A nanobody against a WXG100 family protein from Micromonospora

The target is a WXG100 family type VII secretion protein from Micromonospora, or possibly one domain of it. The site is mostly helical and includes the target's flexible-looking amino-terminal stretch. All structures here are modelled, so every effect on binding is a prediction and not a measurement.

Target sequence: MARNPYTTAIINNLGIDAANLRNLAETHGFDSPIGQCADMIQSTIWEMQSAERAANDAVNKIREAAEQQAGNLTGTAGTYDASWLTTYAQRANEANQKITAGIERLTTFKRLLDVLLTNA

Starting nanobody: QVQLVESGGGLVQAGGSLRLSCAASGFTISNAFAHWYRQAPGKEREWVAAINGFSGRTHYADSVKGRFTISRDNAKNTVYLQMNSLKPEDTAVYYCNVDYIEDDGSLYDYWGQGTQVTVSA

A model of the two together, with the target as the first chain:
Amino acid sequence: MARNPYTTAIINNLGIDAANLRNLAETHGFDSPIGQCADMIQSTIWEMQSAERAANDAVNKIREAAEQQAGNLTGTAGTYDASWLTTYAQRANEANQKITAGIERLTTFKRLLDVLLTNA
Amino acid sequence: QVQLVESGGGLVQAGGSLRLSCAASGFTISNAFAHWYRQAPGKEREWVAAINGFSGRTHYADSVKGRFTISRDNAKNTVYLQMNSLKPEDTAVYYCNVDYIEDDGSLYDYWGQGTQVTVSA
Repeated sequence: MARNPYTTAIINNLGIDAANLRNLAETHGFDSPIGQCADMIQSTIWEMQSAERAANDAVNKIREAAEQQAGNLTGTAGTYDASWLTTYAQRANEANQKITAGIERLTTFKRLLDVLLTNA
Repeated sequence: QVQLVESGGGLVQAGGSLRLSCAASGFTISNAFAHWYRQAPGKEREWVAAINGFSGRTHYADSVKGRFTISRDNAKNTVYLQMNSLKPEDTAVYYCNVDYIEDDGSLYDYWGQGTQVTVSA
């Protein structure tokens, strides 16, 4: 079962208590500063989970397509077509950009949440 | 046991409508980020729509904006996809998928087995 190991490592390294995010939003209310911050962290984690899966899928597609192209170049398979490289490389890059942006957002919102909880 | 069960698929003429349901058990959808994906024969699985189960914020692929609406009913623990103005290119198996943070902080994703939607010209 895929557990999003990269996203998990990031939230652990940032000291984010993912299990408590729902409780913070419920306790303080969705519209409170703490509730909004917890929701933004939770939403960013979910976005990173999706981006991590998209990145892994794009890498797998590149691997599969490269194996097929190697066969074509040896003259043992069908038509030569390298247009896949641009498509899947762009998908991988877009997913990595989302992950990078997610890390930045988690870092910022975690810092803000810690301030809000200290001053509450 | 976590389960996601899709229903509501079927055969419909172009321009018609269908509503898909994804009934969840074993977790609360208000604490999950739910998605609809679809996969047509011979094509890659494609993301369609998503809803944040707590906030209710929705997201859509460009190909379905204005025609599809994702929603949820927390009392029934169910996510819906209202599909209007259906086109033959919407023909696919539609899958429900959730990203969920467990009470111990662990990250999980769950998938249903899918429901077939067929749009005839």

Numbering runs sequentially along each chain, without an antibody scheme. Initially, binder Phe33, Asn52, Asp99 and Ile101 gather around target Trp46, while binder Leu107 lies against target Asn4, Thr7, Ile11, Ile45 and Gln49. Binder Glu44, Arg57 and Asp99 form salt bridges with target Arg91, Asp39 and Arg53, respectively. Each candidate introduces swaps into the parent sequence, the best design up to that point.

1. Per the model, binding after Y100K+Y108M moves upward from the starting design. In CDR3, Met108 keeps the tyrosine's contact with target Arg3, reaches target Met1 and adds a backbone hydrogen bond to target Gln49. Lys100, like the tyrosine before it, only grazes the target, and binder Asp99 leaves target Trp46. A flexible methionine may suit the target's amino terminus, but neither swap can claim the gain alone. Both enter the parent sequence.

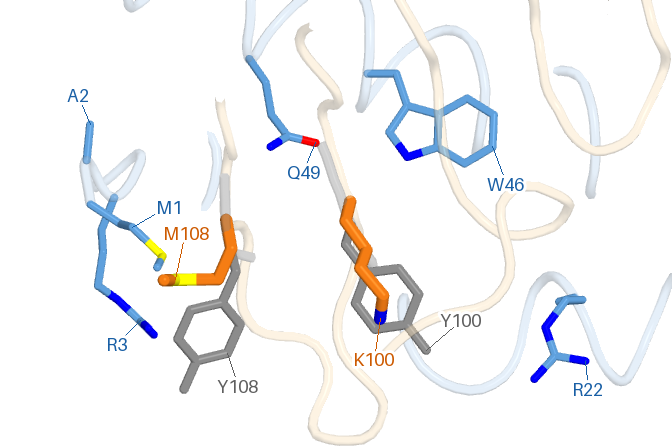
Y100K+Y108M near target Met1, Arg3, Trp46 and Gln49, with old side chains gray, new ones orange and target residues blue. Here and below, any dashes link polar atoms that lie close in one sampled model; the discussion ignores those that don't recur across predictions.

2. Predicted binding with R57K+Y110P worsens sharply. In CDR2, Lys57 forms a salt bridge with target Asp39, which Arg57 only brushes in the parent. In CDR3, however, Pro110 gives up the tyrosine's contact with target Met1, and binder Leu107 loses target Ile11. Proline's constrained backbone may distort the loop at a greater cost than the bridge repays.

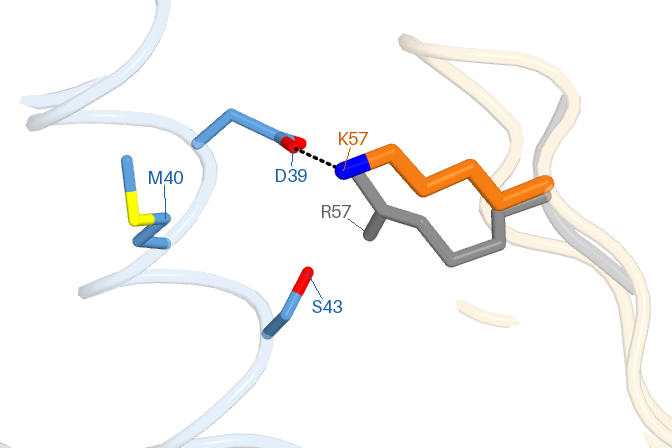
R57K beside target Asp39, Met40 and Ser43.

3. Provided I101V+M108V is present, the binder's hold on the target is expected to loosen. Val101 keeps target Ala18 but loses Ile45 and Trp46. Val108 keeps target Met1 but loses Arg3 and the backbone bond to Gln49. Both valines seem too short to replace the original packing.

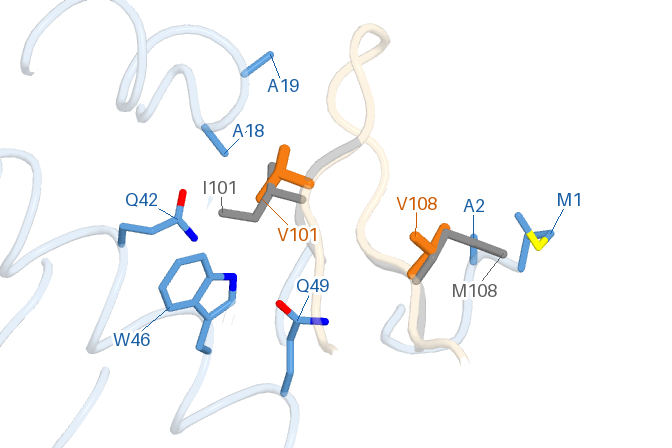
I101V+M108V with target Met1, Ala18, Trp46 and Gln49.

4. For the L107V+Y110L variant, predicted affinity falls far below that of the parent sequence. The model finds no reliable placement, so the new contacts are unknown. Both swaps shrink side chains that meet the target, Leu107 in its pocket near target Ile11 and Ile45, and Tyr110 at target Met1. Either could be responsible.

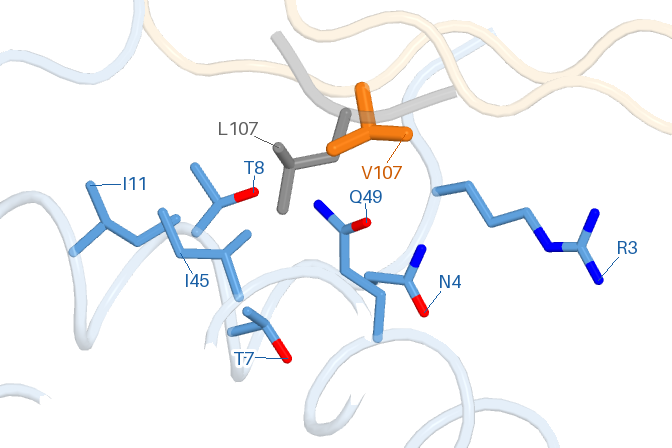
L107V among target Asn4, Thr7, Ile11, Ile45 and Gln49.

5. In this binder, F54Y+S106Y greatly reduces predicted binding and leaves the docking uncertain. In the parent, CDR2's Phe54 rests against target Ala25, Phe30 and Asp39, while CDR3's Ser106 makes no lasting contact. The added hydroxyl at 54 or the bulky ring at 106 might be hard to accommodate.

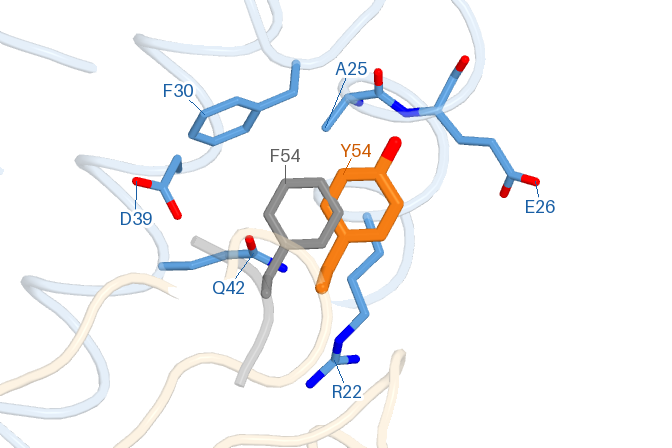
F54Y near target Ala25, Phe30 and Asp39.

6. Under F33Y+D109N, the computed affinity moves upward. In CDR1, Tyr33 preserves the ring's contact with target Trp46 and extends to Glu47. In CDR3, Asn109 surrenders the aspartate's salt bridge with target Arg53 but still hydrogen-bonds to target Ala2, now backbone to backbone. That bridge appears dispensable, though the share of each swap is unresolved. Both are carried forward.

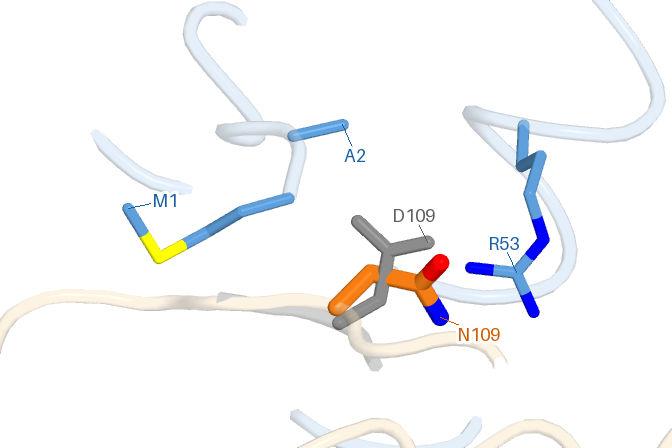
D109N with target Met1, Ala2 and Arg53.

7. Per the model, binding after G105I+M108F moves steeply downward, and no dependable complex emerges. In the parent, CDR3's Gly105 skims target Ala18 and Ala19, and Met108 meets target Met1 and bonds through its backbone to Gln49. Isoleucine may restrict a turn that glycine allows, or the rigid phenylalanine may fit poorly.

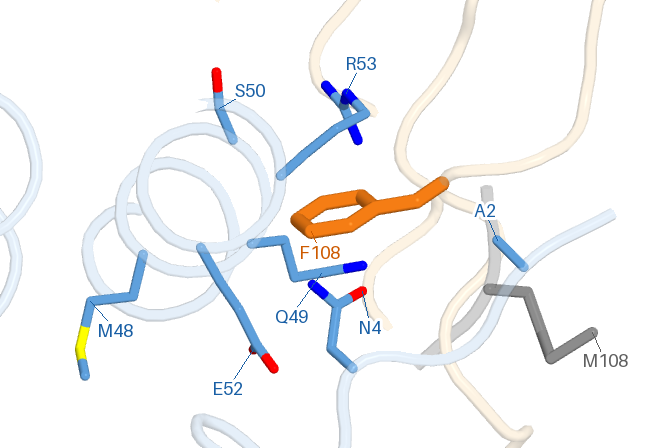
M108F, laid onto the earlier design's pose, near target Ala2, Asn4, Gln49 and Arg53.

8. Predicted binding with Y33E+I101Y worsens greatly, with no trustworthy arrangement to inspect. Both original side chains lie against target Trp46. Glutamate at 33 would put a negative charge near target Glu47, while tyrosine could overfill the space Ile101 occupies among target Ala18, Gln42 and Ile45.

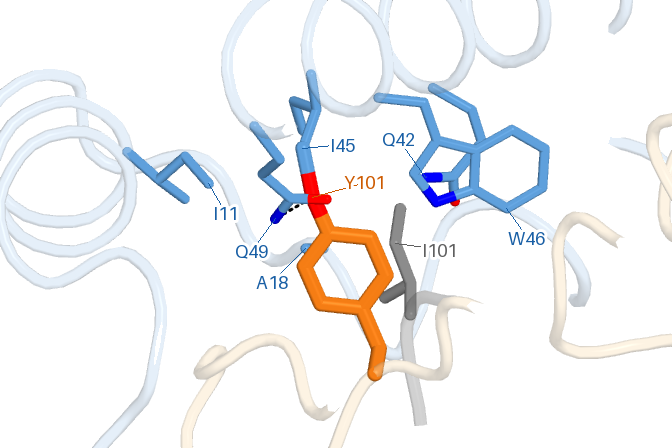
I101Y with target Ala18, Gln42, Ile45 and Trp46.

9. Provided K100D+I101V is present, the modelled hold on the target loosens. Asp100 loses the lysine's light contact with target Trp46 and Gln49. Val101 touches target Ala18 and Ala19 but no longer Gln42, Ile45 or Trp46, again suggesting insufficient reach. Binder Ser30 gains a backbone bond to target Arg22, but binder Tyr33, Tyr37 and Glu44 lose contacts with target Glu47, Arg53 and Lys61, respectively.

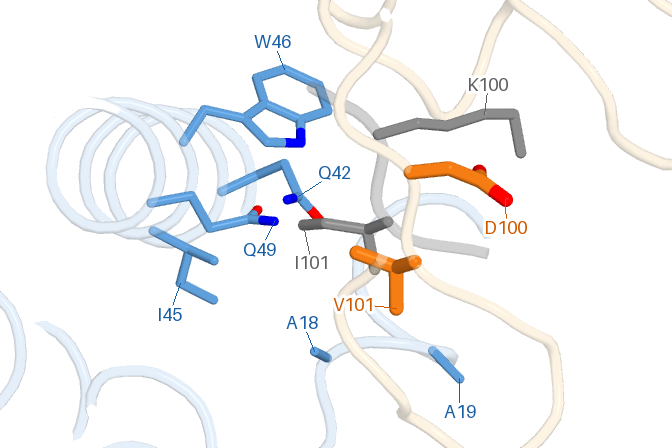
K100D+I101V near target Ala18, Ala19, Ile45, Trp46 and Gln49.

10. For the K100N variant, expected affinity falls relative to the parent sequence. Asn100 has no persistent partner, and binder Tyr33, Tyr37 and Leu107 lose target Glu47, Arg53 and Asn4, respectively. Because this swap stands alone, it shows that the model prefers lysine here despite its marginal contact. Its length or charge may help position CDR3 indirectly.

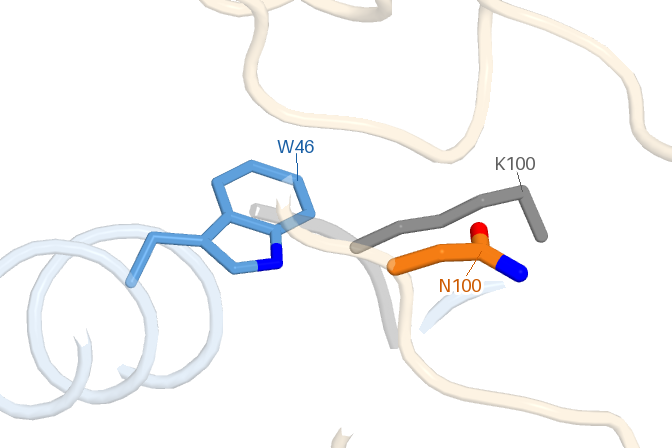
K100N beside target Trp46.

11. In this binder, Y33L leaves predicted binding about the same. Leu33 still lies against target Trp46 but does not reach Glu47. A sizeable nonpolar surface against the tryptophan thus seems sufficient, aromatic or not. The parent sequence keeps Tyr33.

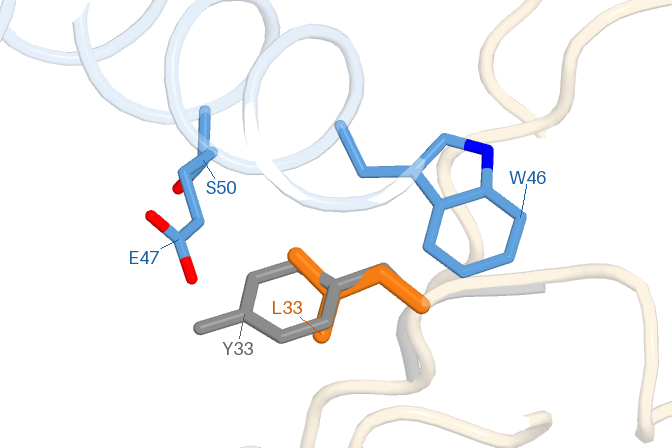
Y33L with target Trp46, Glu47 and Ser50.

12. Under N97L+L107I, the predicted affinity moves far downward. In CDR3, Leu97 presses against target Arg53, which the asparagine only grazes, and Ile107 keeps the leucine's partners except target Asn4. Binder Asn109 gains a hydrogen bond to that Asn4, but binder Ile101 loses target Gln42 and Trp46, and binder Tyr33 loses target Glu47. Either swap may shift the loop away from the tryptophan.

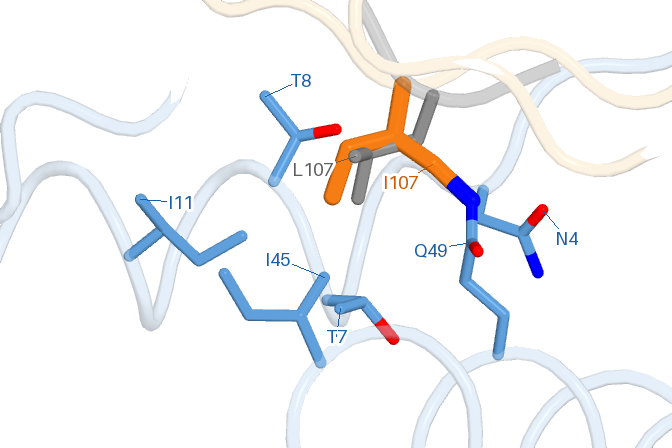
L107I among target Asn4, Thr7, Ile11, Ile45 and Gln49.

13. Per the model, binding after F54R moves upward. Arg54 preserves the phenylalanine's contacts with target Phe30 and Asp39 and adds a salt bridge to Asp39. Arginine plausibly suits this mixed patch because its long chain provides packing while its charged tip pairs with the acid. The gain belongs to this single swap, which joins the parent sequence.

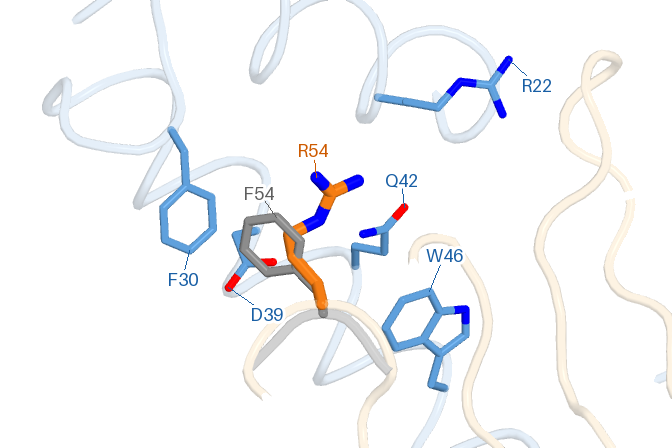
F54R with target Phe30, Asp39 and Gln42.

14. Computed binding with N31I+G105L worsens markedly, and the binder has no reliable position. Ile31 replaces a polar CDR1 residue that lies against target Arg22, and Leu105 adds bulk close to target Ala18 and Ala19. This echoes the candidate containing G105I, but neither isolates the loss of glycine.

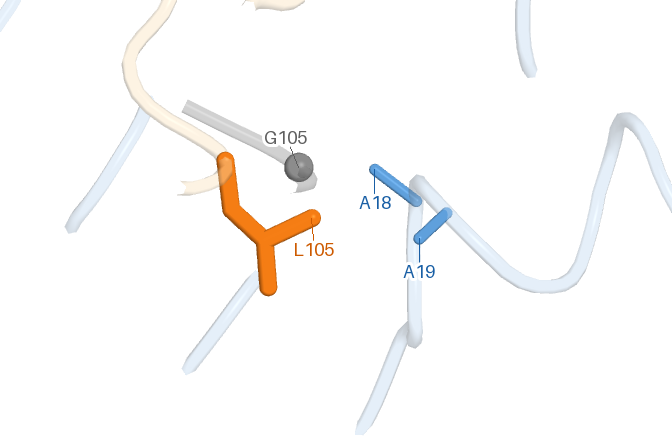
G105L beside target Ala18 and Ala19.

15. Provided Y33S+D104E is present, the binder's hold is predicted to loosen greatly, with no credible complex to examine. Serine removes most of the surface that Tyr33 offers target Trp46, a plausible cause since leucine is tolerated there. CDR3's Asp104 only brushes target Ala19, although lengthening it could also disturb the loop.

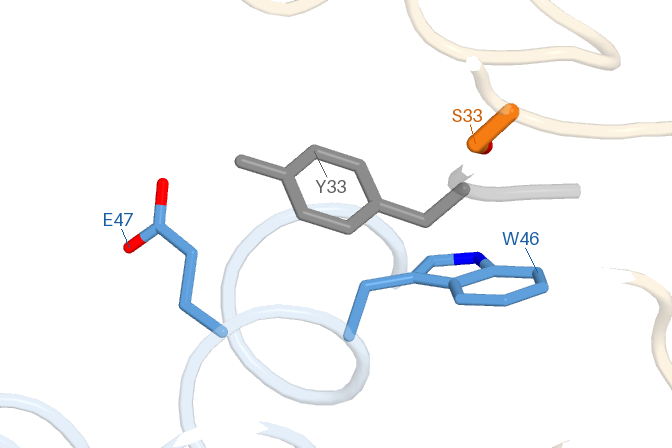
Y33S near target Trp46 and Glu47.

16. For the N52S+K100N variant, modelled affinity falls far below the parent's. In CDR2, the shorter Ser52 loses the hydrogen bond to target Ser43 and only grazes Trp46, while Asn100 retains just a faint contact with target Gln49. Binder His35 and Tyr37 lose their bonds to target Arg53, as does the Met108 backbone to target Gln49. K100N is unfavorable by itself, and N52S probably compounds it.

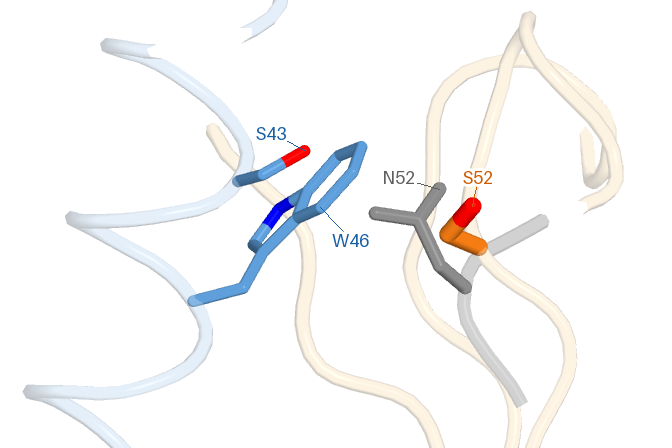
N52S with target Ser43 and Trp46.

The best design is candidate 13, which carries F33Y+F54R+Y100K+Y108M+D109N. It is predicted to bind far better than the starting nanobody, and its modelled interface is well defined.

Final sequence: QVQLVESGGGLVQAGGSLRLSCAASGFTISNAYAHWYRQAPGKEREWVAAINGRSGRTHYADSVKGRFTISRDNAKNTVYLQMNSLKPEDTAVYYCNVDKIEDDGSLMNYWGQGTQVTVSA

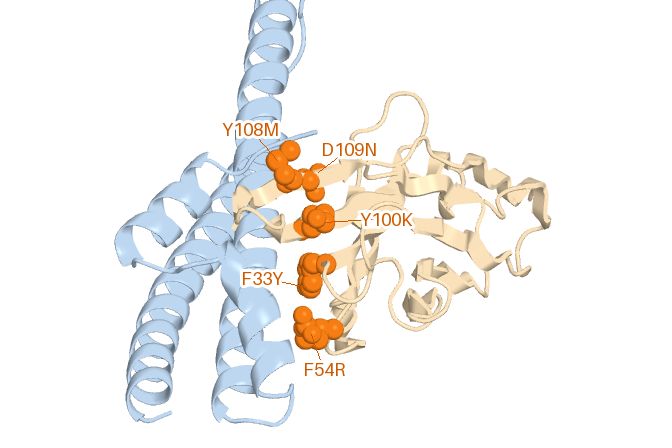
The final complex, with the target pale blue, the binder pale orange and side chains that differ from the start as orange spheres.

The predictions favor close packing around target Trp46, supplied by tyrosine or leucine at binder position 33, isoleucine at 101 and an asparagine at 52 that also bonds to target Ser43. Binder Leu107 fills the neighboring pocket at target Ile11 and Ile45, while Met108, Asn109 and Tyr110 engage the target's amino terminus. Lysine is preferred to asparagine at binder position 100.

Polar pairs surround this core. The clearest preference is arginine at binder position 54, facing target Phe30 and Asp39. Binder His35, Tyr37 and Asp99 engage target Arg53, binder Asp103 pairs with target Arg22, and binder Glu44 with target Arg91.

The predictions argue against small or acidic residues at binder position 33, valine or tyrosine at 101, bulk at 105, valine or isoleucine at 107, and proline at 110. These cautions come from paired swaps and remain tentative. Overall, the model favors charge pairing that preserves the existing packing and the shape of CDR3.